The target is the GIPC GH2 domain-containing protein from Muroidea.

Target sequence: MHYLVILSLKPSEAKAKAIEKVDDLLELYMGIRDIDLATTMFEAGKDKRNPDEFAVALDETLGDFAFPDEFVFDVWGAIGDAKQGR

Starting binder: SLREEVEEMIRLIEEALRSGRNLMRTASKVAFELMIRFGEEYGPIAGKAPIDAWKEGASDEEVKEVLREYLEIVKEIRRRLQ

Predicted starting complex, target first:
Amino acid sequence: MHYLVILSLKPSEAKAKAIEKVDDLLELYMGIRDIDLATTMFEAGKDKRNPDEFAVALDETLGDFAFPDEFVFDVWGAIGDAKQGR
Amino acid sequence: SLREEVEEMIRLIEEALRSGRNLMRTASKVAFELMIRFGEEYGPIAGKAPIDAWKEGASDEEVKEVLREYLEIVKEIRRRLQ
């Protein structure tokens, strides 16, 4: 299956967009905005191969706070979009 | 069922308070459940207190106080379900 690629973002633009999406997700799920935390989550996930590795990385990086599974998967999606220039 | 979920939240909170273990993990888990299940009434309260406490490096006693407040809320919910 082939999809038309309309426009890819530069890596720096894709990263900034992803971090903004993660910050939006923090607000949606947790009621806060925290760009430094959003950046930390992005950095923890950018080199991971799958969402299970990402979930482990969040536990190791951020300690004893239980982030909901739905949040973790949505953040993973935002990171994946950035990796693909979206 | 909703009643079973409410009873499980009470059990989790009481165990964390008794043992002193998993305080923040329990607080964040209960906060998310309150937001999902009881959103309009409890969501803003439940969503902010544990994550703010976590970011500020709250002591165990400060997290226990959050849990005691949540325990009262969940017990009130249980009473309303009867």

All structures and binding outcomes here are computed predictions, not laboratory measurements.

The R25A mutant underperforms the starting design in silico. On helix 2 of the binder, R25 hydrogen-bonds to the backbone of target G63, while its own backbone pairs with that of target D64. Alanine has no polar side chain to offer, which may be why the mutant finds no reliable placement.

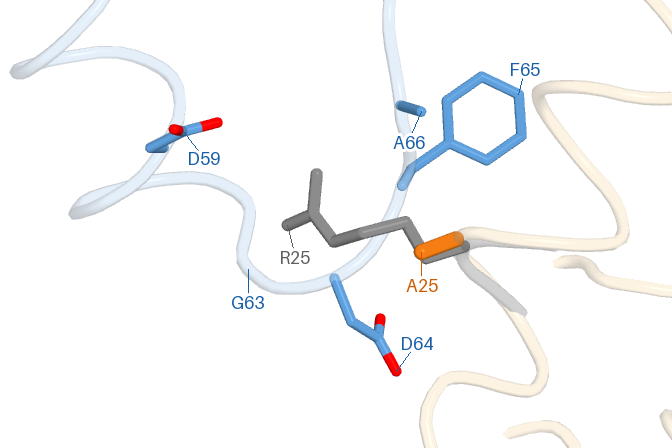
R25A is overlaid on the earlier pose near target G63 and D64, with the old side chain gray, the new one orange and target residues blue. The close-ups each come from a single predicted structure, whose polar contacts are dashed; some don't hold up in repeat predictions, and the text doesn't count them.

S28P is expected to be a weaker binder than the starting design. Binder S28, also on helix 2, rests against target F65 and A66 and hydrogen-bonds to the A66 backbone. Proline lacks the hydroxyl and tends to bend a helix, and either could account for the uncertain docking.

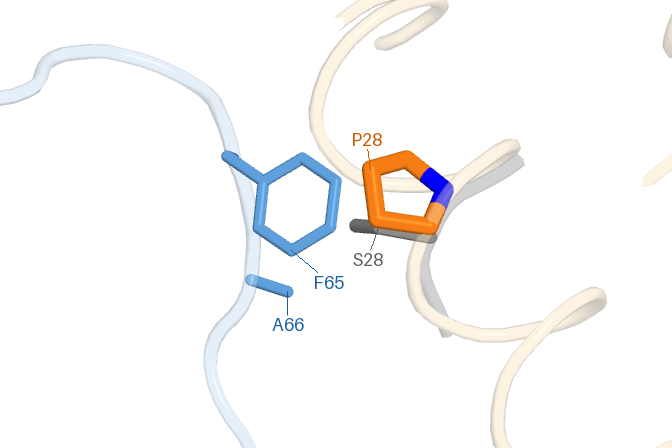
S28P is overlaid on the earlier pose beside target F65 and A66.

With M24F, the design outperforms the starting sequence by a wide margin in silico and becomes the running best. This helix 2 position touches target D64 and F65 both before and after, but a rigid aromatic ring plausibly fits against F65 better than a flexible methionine does.

The neighbours adjust too. Binder S28 moves its hydrogen bond from the backbone of target A66 to that of F65, and binder R25 trades its backbone pairing with target D64 for packing on A66. Binder F32 reaches target M30, while binder I51 leaves target F65.

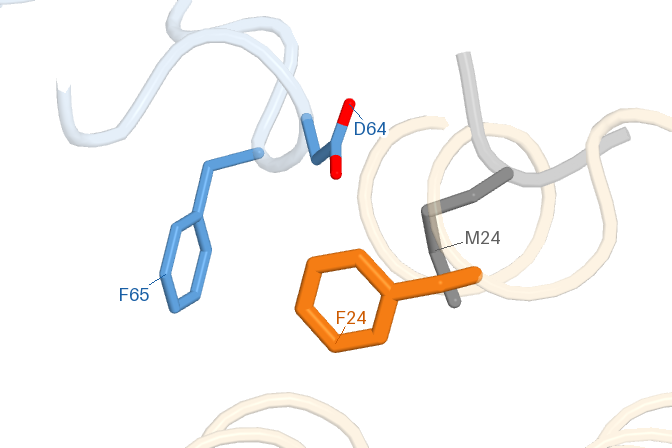
M24F is shown with target D64 and F65.

M35R, made on this new background, is expected to be a much weaker binder. The helix 2 methionine lies along target L28, Y29, M30 and G31. Arginine brings a charge to that largely nonpolar contact, and in this sequence the complex is no longer predicted with confidence.

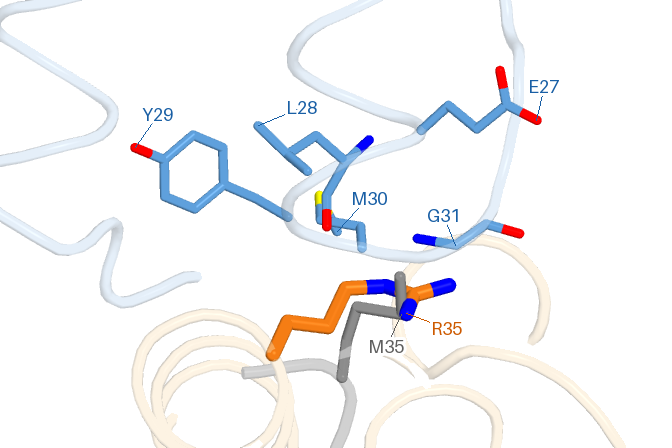
M35R is shown along target E27 to G31.

S28T+M35R also underperforms the running best heavily in silico. It alters both the serine bonded to the backbone of target F65 and the methionine beside target Y29, and no dependable pose emerges. Since M35R alone does much the same, this says little about threonine except that it provides no rescue.

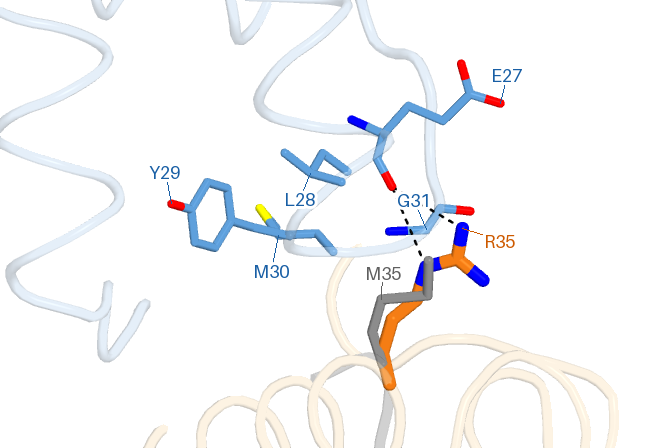
The M35R edit of this double mutant is shown with target E27 to G31.

For S28T+G47A, the prediction is a far weaker binder. Binder T28 still touches target F65, but its hydrogen bond goes to the A66 backbone. On helix 3, G47 only grazes target M30 and I32, whereas A47 presses against M30.

Binder R25 and F32 gain packing on target D64 and A66, respectively, but R25 loses its bond to target G63, F32 leaves target F71, and binder M35 leaves target Y29. Added bulk at both sites may be nudging the binder out of register.

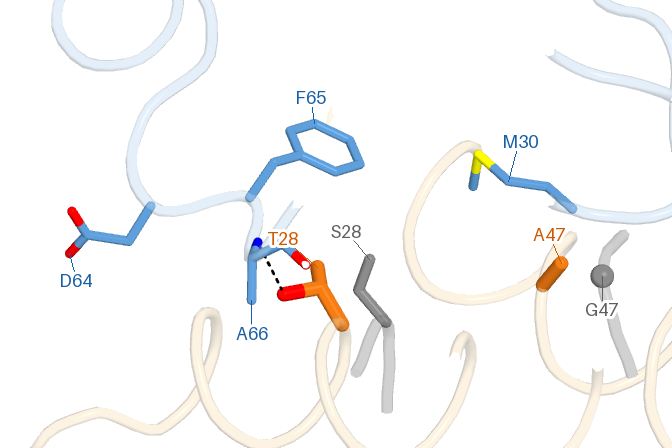
S28T+G47A is shown with target M30, D64, F65 and A66.

On its own, S28T underperforms in silico, though less severely. The hydrogen bond again shifts from target F65 to A66, binder R25 and F32 make the same gains, and F32 again loses target F71. Threonine's extra methyl group thus appears sufficient to disturb this snug site, and the comparison suggests that G47A deepens the loss in the double mutant.

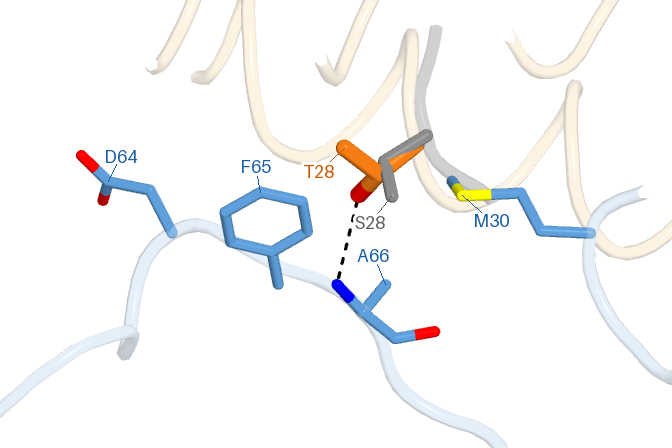
S28T is shown beside target M30, D64, F65 and A66.

M35R+V63L outperforms the running best in silico, and both edits are carried forward. Binder R35 keeps the packing that methionine had on target Y29, M30 and G31, and adds hydrogen bonds to the backbones of target E27 and L28. Arginine suits such a site because its aliphatic stem can lie on nonpolar groups while its tip donates to carbonyl oxygens.

Binder position 63, on helix 4, has no lasting contact with the target as either valine or leucine. Yet V63L is all that separates this mutant from M35R alone, which fares so poorly. Leucine may help through the binder's internal packing, but the contacts do not show how, and it is not tested without R35.

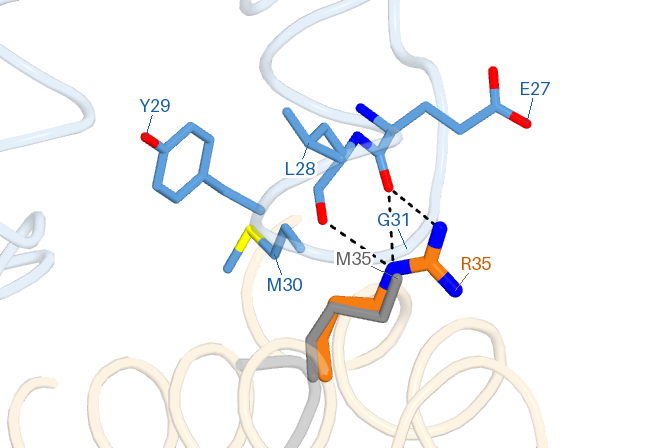
The M35R edit of M35R+V63L is shown against target E27 to G31.

R3L+I36M is expected to be a weaker binder than the new running best. Binder position 3, on helix 1, stays clear of the target. On helix 2, M36 keeps the isoleucine's contact with target Y29 and also reaches P68. The wider contact does not explain the decline, which could come from either edit.

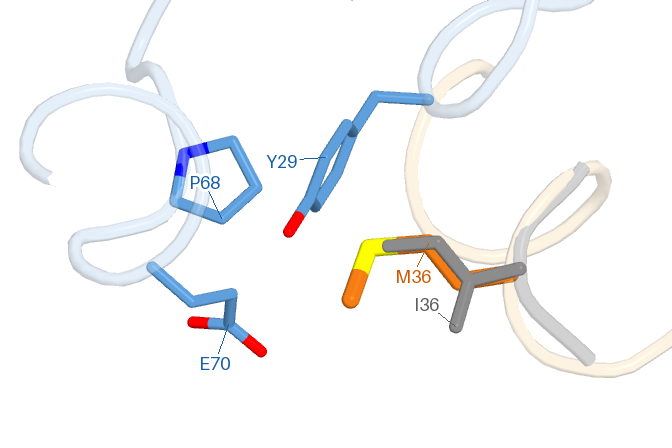
I36M is shown near target Y29, P68 and E70.

Made alone, G47A underperforms the running best in silico. The alanine again settles against target M30, while binder P50 loses its own contact with that residue. Glycine probably leaves the room that lets helix 3 approach M30 closely, so even a methyl group could act as a wedge.

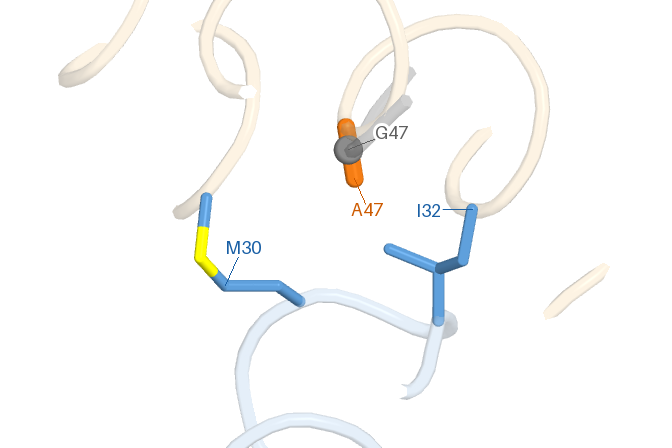
G47A is shown with target M30 and I32.

A much weaker binder is expected from F24K. The ring that lies against target D64 and F65 gives way to a flexible, charged chain, and the pose becomes uncertain. Lysine could in principle pair with D64, but nonpolar packing on F65 seems to matter more here.

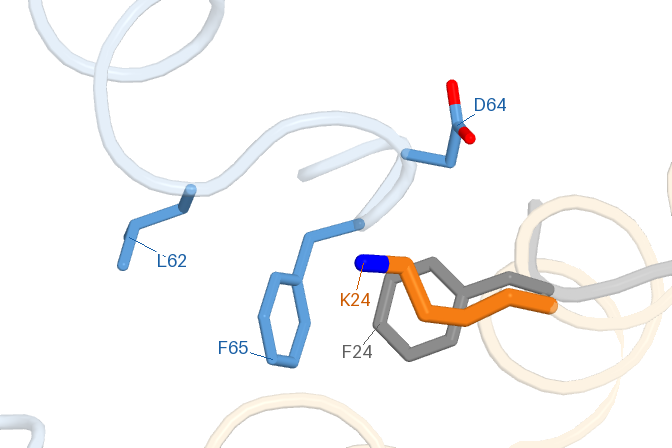
F24K is shown near target L62, D64 and F65.

K48S+I51D underperforms badly in silico. Both positions lie on helix 3, where binder K48 leans on target I32 and binder I51 covers target M30, D34 and L37. Serine shortens the first side chain, and aspartate puts a negative charge beside nonpolar residues and the acidic D34. Either edit could be why no convincing complex is predicted.

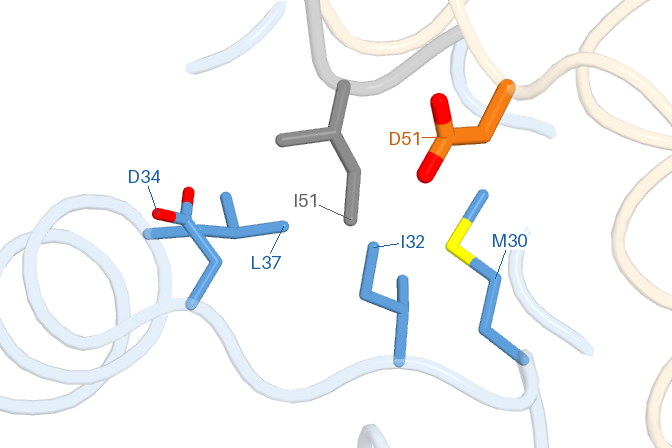
I51D is overlaid on the earlier pose among target M30, I32, D34 and L37.

The E41K mutant is expected to be a far weaker binder, and its placement is unreliable. Binder E41 sits in a loop and makes no persistent contact with the target, so the contacts offer no explanation. The charge reversal may unsettle the binder itself.

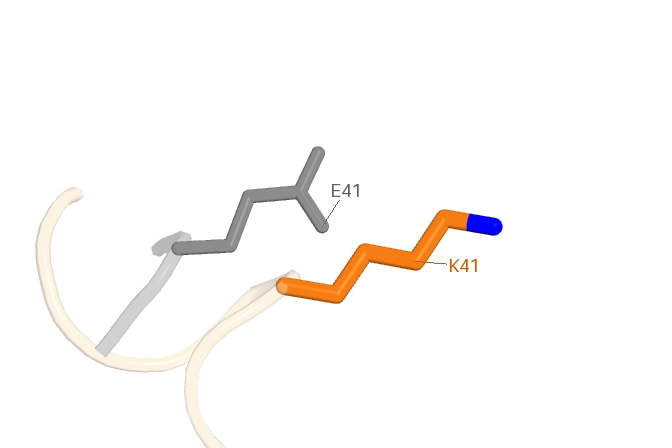
E41K is shown with no target residue near enough to be drawn.

R25I underperforms sharply in silico. In the running best, binder R25 packs against target D64 and A66 and forms a salt bridge with D64. Isoleucine offers bulk without charge, and the mutant has no well-defined pose. Taken with R25A, this suggests that the position needs arginine's long reach and polar tip.

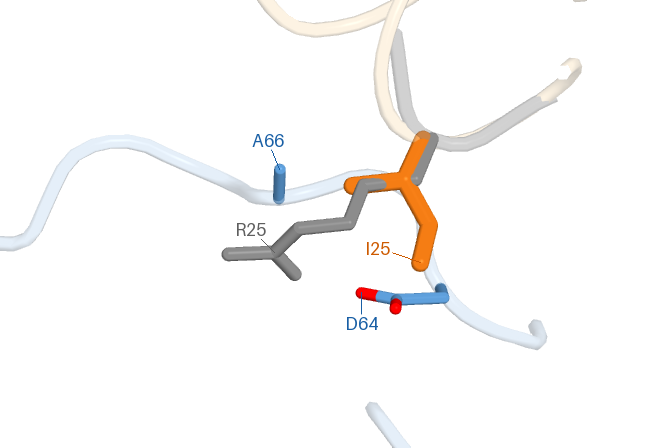
R25I is overlaid on the earlier pose beside target D64 and A66.

F24Y+S28V is expected to be a much weaker binder as well. Both binder residues meet target F65. Tyrosine adds a hydroxyl to the ring packed there, while valine removes the hydroxyl that bonds to the F65 backbone and adds a branch. The docking becomes doubtful, in keeping with the other edits at position 28, but the two effects cannot be separated.

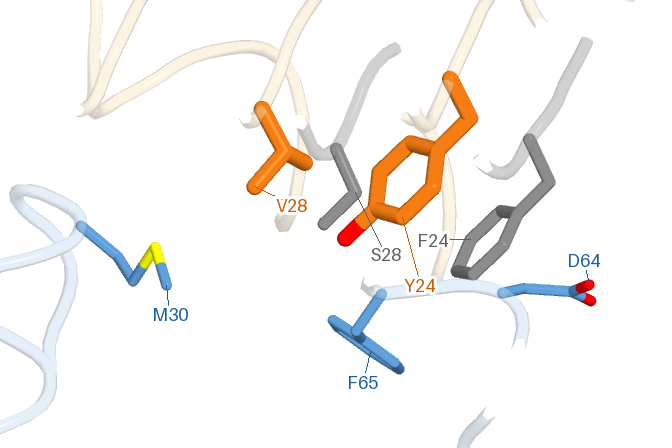
F24Y+S28V is shown with target M30, D64 and F65.

In silico, R35K+I36M underperforms by a large margin. Binder K35 still lies along target Y29, M30 and G31, but the hydrogen bonds to the E27 and L28 backbones are gone. Binder M36 touches target P68 in place of Y29, binder F32 loses target F71, and binder P50 loses target M30. Lysine's smaller tip may be unable to bridge the carbonyls, although I36M could share the blame.

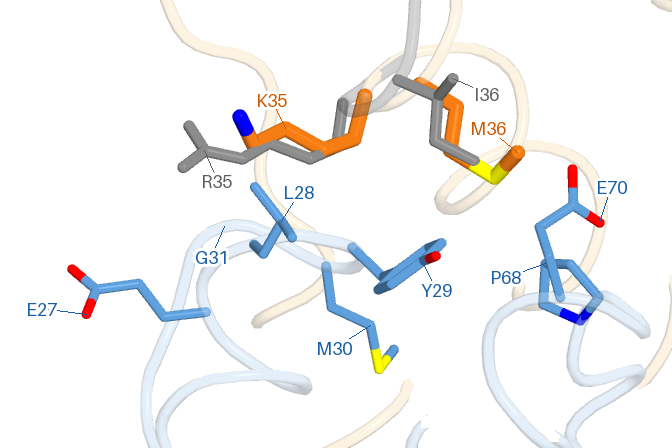
R35K+I36M is shown with target E27 to G31, P68 and E70.

F32Y is expected to make a far weaker binder. On helix 2, binder F32 nestles among target Y29, M30, F67, P68 and F71. Tyrosine differs only by a hydroxyl, yet leaves no trustworthy pose, perhaps because this nonpolar pocket has neither space nor a partner for it.

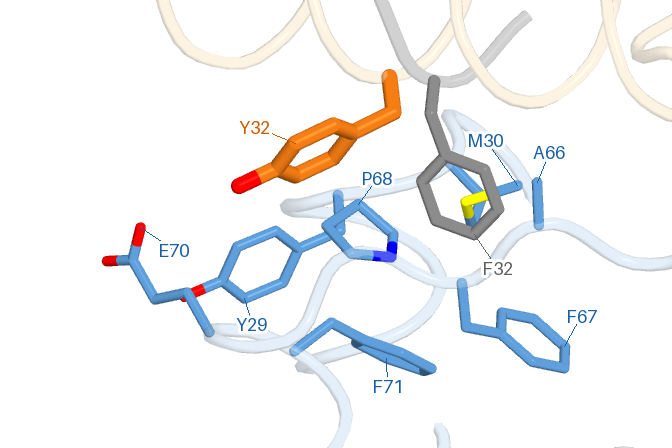
F32Y is shown among target Y29, M30, F67, P68 and F71.

R35L underperforms the running best greatly in silico, and its position on the target is unresolved. Leucine cannot make arginine's hydrogen bonds to target E27 and L28. Since the nonpolar methionine is workable here in earlier designs, leucine's shorter, branched shape may also fit poorly along target Y29 to G31.

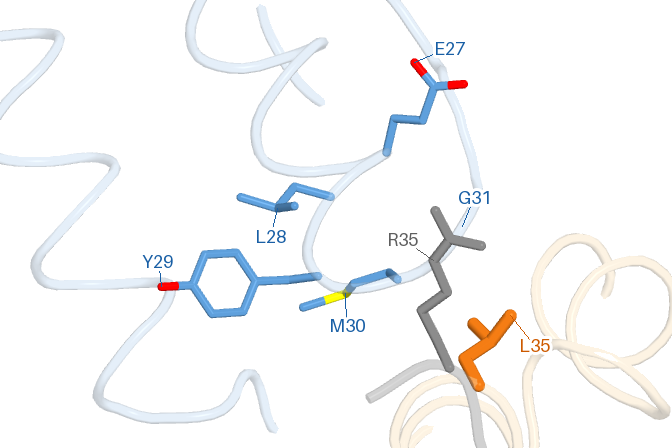
R35L is shown along target E27 to G31.

The best design overall is M24F+M35R+V63L, which is expected to be a far stronger binder than the starting design and has a confidently predicted interface.

Final binder: SLREEVEEMIRLIEEALRSGRNLFRTASKVAFELRIRFGEEYGPIAGKAPIDAWKEGASDEELKEVLREYLEIVKEIRRRLQ

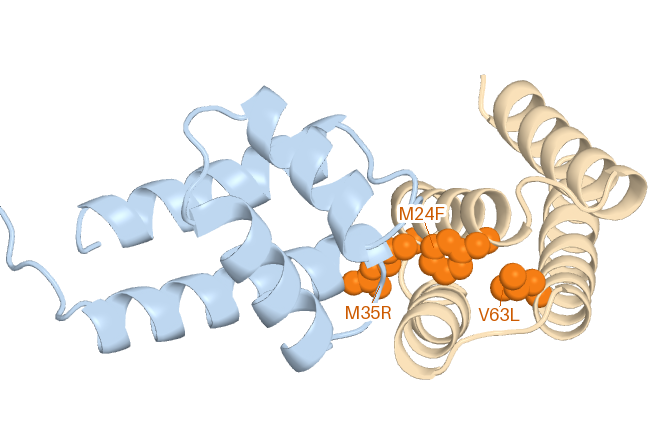
The final complex is shown with the target pale blue, the binder pale orange and the side chains that differ from the start as orange spheres.

For this target, the predictions favor a binder whose helix 2 presents phenylalanine at 24 against target F65 and at 32 in the pocket formed by target Y29, M30, F67, P68 and F71. Polar side chains anchor the packing: arginine at 25 for target D64, a small serine at 28 for the F65 backbone, and arginine at 35 for the E27 and L28 backbones. That last arginine is favored only in company with binder L63.

On helix 3, the predictions favor glycine at 47 beside target M30, and the best design keeps K48 against target I32 and a nonpolar I51 against M30 and L37. Binder W54 lies against target L37, L62 and F65, and binder K55 pairs with target D34 and D36, though neither is tested by an edit.

The changes to avoid, by these predictions, are extra bulk at 28 or 47, a charge at 24, a hydroxyl on the ring at 32, shorter side chains in place of either arginine, and charge reversal at 41, even though that position lies away from the target.